# Side-chain substitutions in a minibinder against a carboxymuconolactone decarboxylase-like protein

The target is a carboxymuconolactone decarboxylase-like domain-containing protein from Thiotrichaceae, possibly represented here by a single domain: MSLLAVVEPDQAEGEIAAIYASMMEAIGMVPNSMIMQSVNPRALRSLAENIGYIINHPSLSPVLFTLIRLGVSTDHSCVYCVTTNKGILMQAGMSLEQIDAIQADPTQAPLDEKEKALLLYTLKAVSASNEVGEKEIAELRESGASDLEIFDALGHGAAQLAGDVMINALKVENDF

The starting binder has 69 residues: DDIFKNLTEEEKEMFMKMFTHKIRAIRRYLRYLKRKAGKDDPEVIERLRQAALKMLAKLLRQRAMVRAN

A model of the two together, with the target as the first chain:
Amino acid sequence: MSLLAVVEPDQAEGEIAAIYASMMEAIGMVPNSMIMQSVNPRALRSLAENIGYIINHPSLSPVLFTLIRLGVSTDHSCVYCVTTNKGILMQAGMSLEQIDAIQADPTQAPLDEKEKALLLYTLKAVSASNEVGEKEIAELRESGASDLEIFDALGHGAAQLAGDVMINALKVENDF
Amino acid sequence: DDIFKNLTEEEKEMFMKMFTHKIRAIRRYLRYLKRKAGKDDPEVIERLRQAALKMLAKLLRQRAMVRAN
């Protein structure tokens, strides 16, 4: 599964089993990226809580968050994450041709003006954080994005990058 | 519409591996729930079993779509 010992869903007990059960009910699976966190149950709990917040985000769409994860994972060569997020977009009704076009050019994303601006900003900021600043924030606000929306989009992209590093370094099983 | 239409051979292989892995993981989880039957709250076990069965059916359909292309 990975270079560190993990708790698989079919071996889980106590709090880990409860977290995995809630994930099964919410999304119908327990991703390997979550199972990786079972080395530290505190980290697993934190990730599960954040996933719940993102799934139920008060104002940003699931498509936006999925495209953020796809773009970050593409830029950082996490094949597992790219494949997973392409699958999610296909289940949402996109063709692989559309997804490949967006992967090559994020301006093709089928998002409203606000969410497209958030996507493009997040991808640039995650890849080159020293190259964004006050001007970019002002442009996002002009598009109608709240500070909470900016924070959550950027934070999600940064979390995906950290996850990509962990998956690659720990050789989380890439059985795709 | 078939969203897996026009896959390259590499893409087809990638999706086949992904769905096969997810199907195996769900089946292991269903066996785990069977072992927990009679030990845990039966209402909770049944709810989890139904969620897992729904996901398994979805994954089997998606893999069949990839295989047919």

All structures and binding effects described here are computed, and none is measured.

## The site

In the starting model, the binder's first helix makes most of the contacts. Its early turns and the preceding loop meet a hydrophobic patch formed by target M90, L96 and F176. Its middle lies against target M24 and M29, and its far end makes polar contacts with target D10, A12 and E13. The second helix touches target A21, E25, G28 and Q91.

Each mutant is compared with the working design, the best sequence up to that point. All substitutions are in the binder.

## The middle of the first helix

K22M is predicted to bind much more tightly than the starting design. Both side chains lie against target M29, but methionine does so without bringing a charge to that nonpolar neighbor. Binder H21 and A25 now also reach M29, and binder I26 meets target G28, while contacts with target P9 and E25 are lost. The gain may come from this closer fit around M29. The mutant becomes the working design.

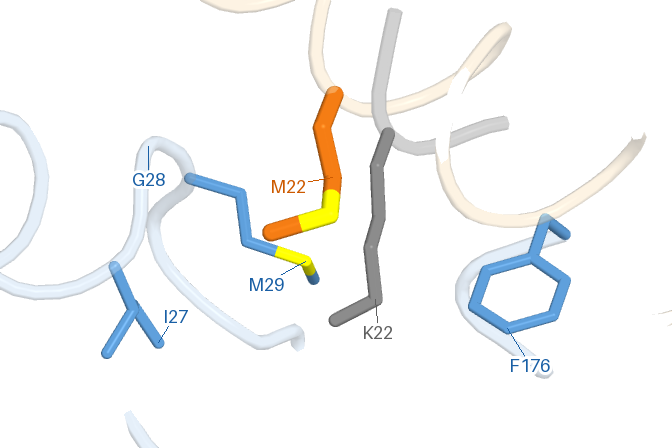
K22M beside target I27, G28, M29 and F176, with the old side chain in gray, the new one in orange and target residues in blue. Throughout, dashed lines are the polar contacts of just the one model drawn; a bond that most other predictions lack is treated as absent in the text.

Y29W is predicted to be neutral. Tryptophan covers target A21 and M24 just as tyrosine does, suggesting that either aromatic side chain suits this surface. Y29 stays in the working design.

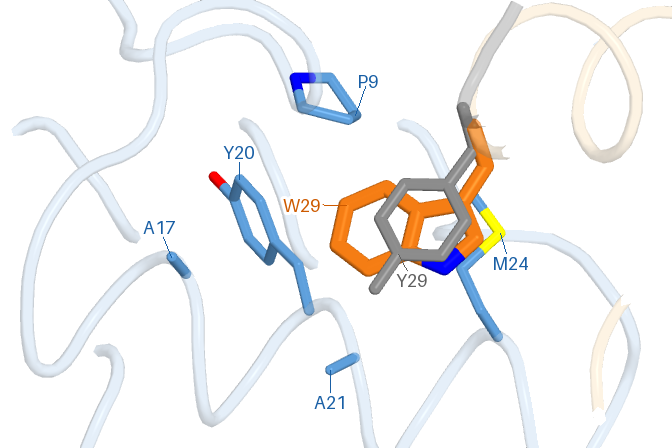
Y29W with target P9, A17, Y20, A21 and M24.

T20A is computed to be unfavorable and is dropped. Neither residue has a stable contact with the target, so local chemistry does not explain the result. The binder does shift, gaining contacts with target P9, D10 and E25 but giving up those that K22M brought around target G28 and M29.

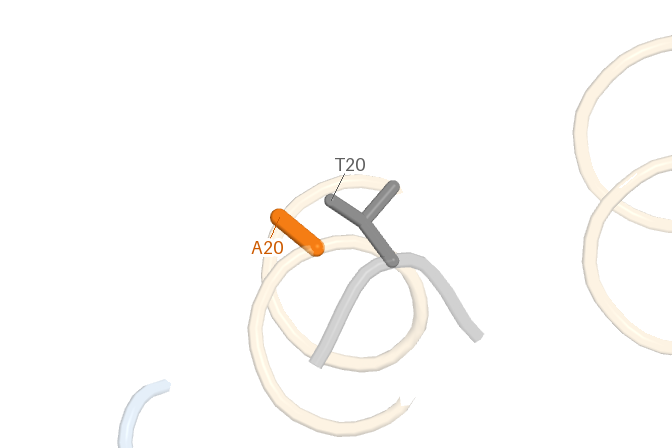
T20A, with no target residue near enough to be drawn.

## The patch around target M90 and F176

M18L brings a large predicted loss. Binder M18 rests against target F176, whereas the leucine mutant cannot be placed reliably on the target. Leucine is also hydrophobic, so shape is the likely issue: its shorter, branched side chain may fit poorly where flexible methionine can adapt. M18 is retained.

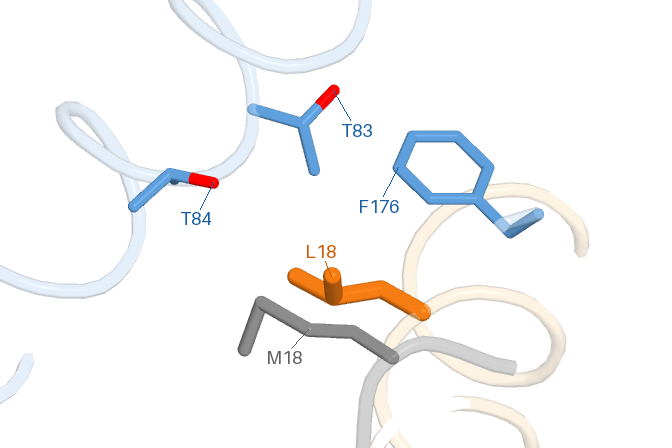
M18L with target T83, T84 and F176.

F15D is predicted to be strongly deleterious. The binder's phenylalanine lies against target T83 and M90, and with aspartate the model finds no dependable binding position. A short, charged side chain probably leaves this largely nonpolar surface uncovered and is costly to bury. F15 is kept.

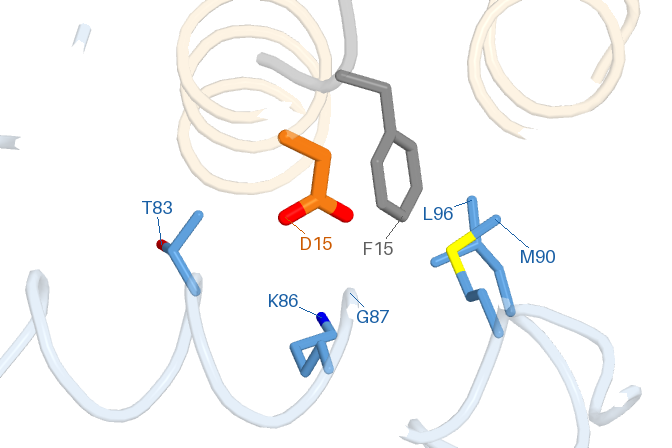
F15D with target T83, K86, G87, M90 and L96.

## The helix end at target M24 and G28

I26Q is computed to be highly favorable. Isoleucine makes only packing contacts with target M24 and G28. Glutamine still leans on M24 and adds hydrogen bonds to the backbone of both residues. Here a target helix gives way to a loop, an arrangement that often leaves backbone carbonyls available to a side-chain amide. These bonds plausibly outweigh the contacts lost between binder A25 and target M29 and between binder M55 and target I27. The working design now carries K22M+I26Q.

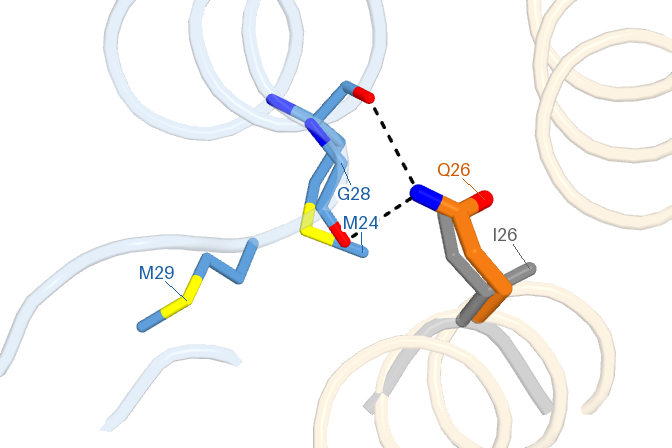
I26Q with target M24, G28 and M29.

The Y29I mutant is predicted to bind far more weakly and is discarded. The tyrosine ring spans target A21 and M24, and replacing it leaves the binder's placement uncertain. Since tryptophan is tolerated, the position appears to need a broad aromatic face, which isoleucine lacks.

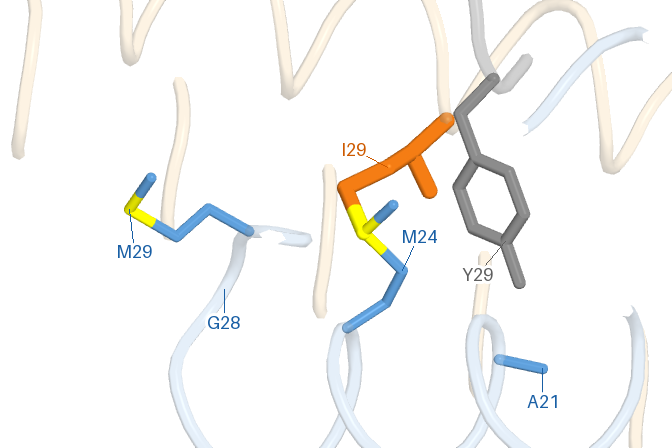
Y29I with target A21, M24, G28 and M29.

M22K+Y29W+R47H is predicted to be beneficial. The restored lysine keeps methionine's contacts with target G28 and M29 and adds a hydrogen bond to the backbone of target I27. Binder W29 reaches target P9 as well as A21 and M24. Binder H47 only grazes target E25, where arginine had no lasting contact. Elsewhere, binder I3, M14 and F15 pick up target G93, L96 and Q91, respectively, while binder Q26 loses its packing against target M24.

No single substitution can be credited. Y29W alone was neutral and methionine was preferred at position 22 in the starting sequence, so their effects may depend on neighbors such as binder Q26. All three substitutions enter the working design.

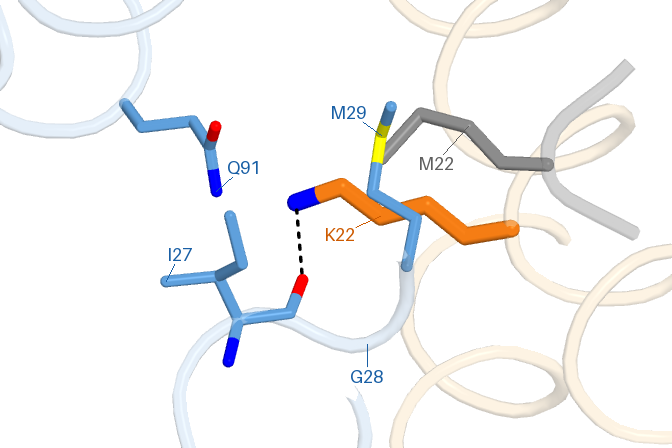
M22K with target I27, G28, M29 and Q91.

## The center and margins of the interface

F4Y is predicted to make no appreciable difference. Neither ring holds a contact with the target from this N-terminal loop position, so the added hydroxyl has no evident partner there. The substitution is not adopted.

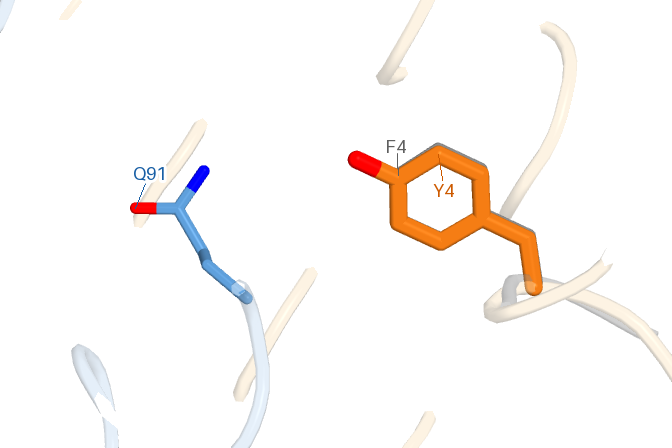
F4Y with target Q91.

A25G is predicted to be severely damaging. The methyl group of binder A25 sits against target M29, and without it no convincing complex is modelled. Glycine both removes that contact and tends to destabilize helices, and either effect could contribute. A25 remains.

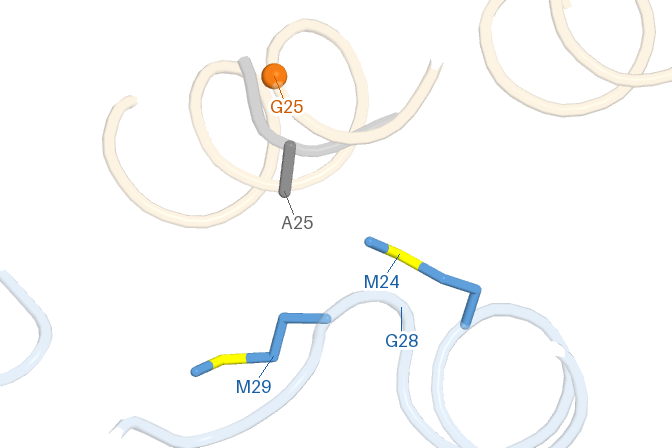
A25G laid onto the earlier design's pose, with target M24, G28 and M29.

A37E is predicted to be tolerated, without benefit. This loop position just beyond the first helix engages the target with neither side chain, so the new charge probably faces solvent. The working design is unchanged.

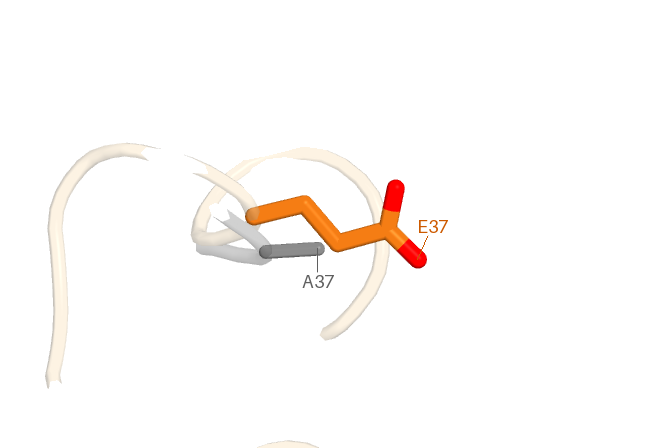
A37E, with no target residue within drawing range.

For W29V, the predicted loss is large. Tryptophan covers target P9, A21 and M24, but valine reaches only M24. Binder A25 also loses target M29, and binder Q26 no longer packs against target G28. Together with Y29I, this suggests that a large ring here helps seat the neighboring helical turn. W29 is retained.

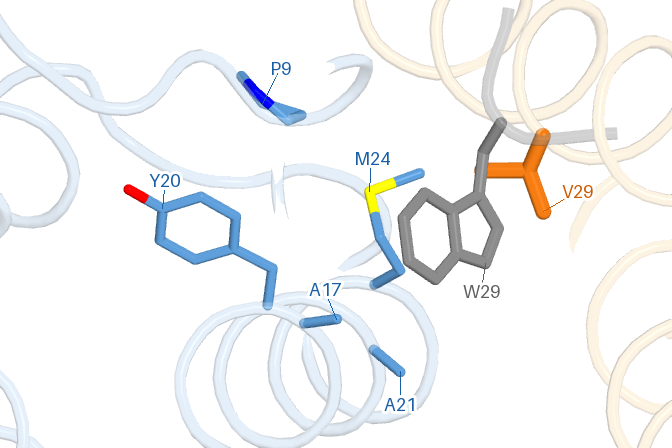
W29V with target P9, A17, Y20, A21 and M24.

F4Y+E10A+Q62E is predicted to be neutral overall. Binder Y4 and E62 brush target Q91, where their predecessors had no stable contact, and alanine at position 10 keeps only a trace of glutamate's packing against target L96. Binder M14 trades L96 for target T83 and K86. These changes may be individually minor or may offset one another, and none is carried forward.

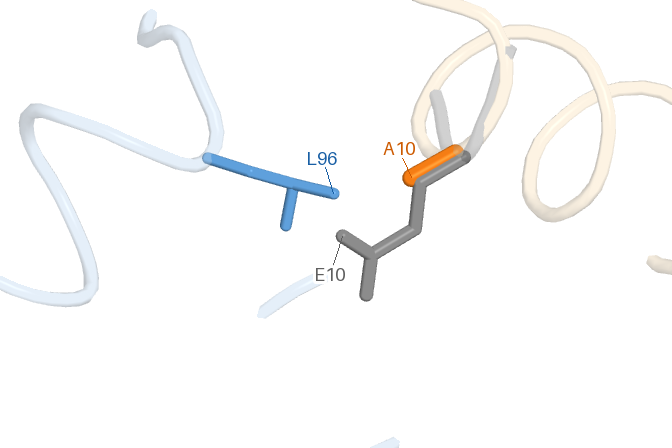
E10A with target L96.

K22Y+A25L+K36M is computed to be strongly unfavorable and is set aside. The mutant has no well-defined position on the target. It gives up the hydrogen bond from binder K22 to the backbone of target I27 and the salt bridge from binder K36 to target E13, and it puts two bulky side chains beside target M29. Crowding and lost polar contacts are both plausible causes, but their shares cannot be separated.

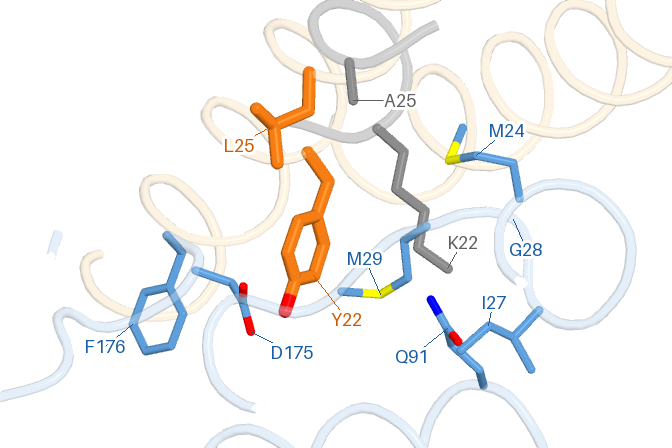
K22Y and A25L with target M24, I27, G28, M29, Q91, D175 and F176.

R63Q leaves predicted binding essentially unchanged. Neither arginine nor glutamine engages the target from this part of the second helix, which probably explains why the charge matters little. R63 stays.

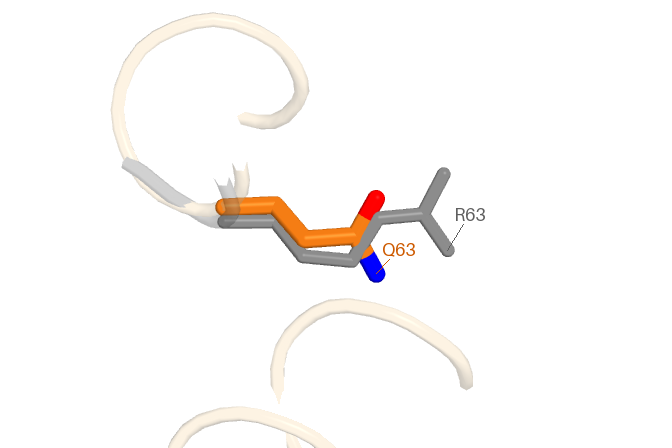
R63Q, with no target residue close enough to appear.

## The resulting complex

The best design carries I26Q+Y29W+R47H, with position 22 back at its original lysine. It is predicted to bind much more tightly than the starting design, and its interface is modelled with confidence.

Its sequence is: DDIFKNLTEEEKEMFMKMFTHKIRAQRRWLRYLKRKAGKDDPEVIEHLRQAALKMLAKLLRQRAMVRAN

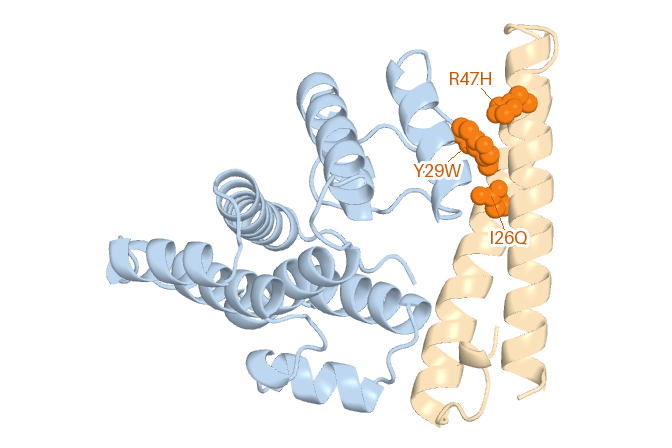
The whole final complex, with the target in pale blue, the binder in pale orange and the side chains that differ from the start as orange spheres.

## What the target wants from a binder

The predictions favor a helix that joins nonpolar packing to hydrogen bonds with the target's backbone. At one end, binder F15 supplies a ring for target M90, and binder M18 a long, flexible side chain for target F176. In the middle, the preferred residues are glutamine at 26 for the backbone of target M24 and G28, alanine at 25 against target M29, and tyrosine or tryptophan at 29 over target A21 and M24. Position 22 takes methionine or lysine, apparently depending on its neighbors.

At the far end, binder R28 and K36 form salt bridges with target D10 and E13, and binder Y32 and R35 bond to the backbone of target A12 and D10, though none of these is tested alone.

The predictions argue against aspartate at 15, leucine at 18, glycine at 25, isoleucine or valine at 29, and the combination K22Y+A25L+K36M. The substitutions tried at positions 4, 37 and 63 matter little, but T20A shows that a change without direct target contacts can still weaken predicted binding.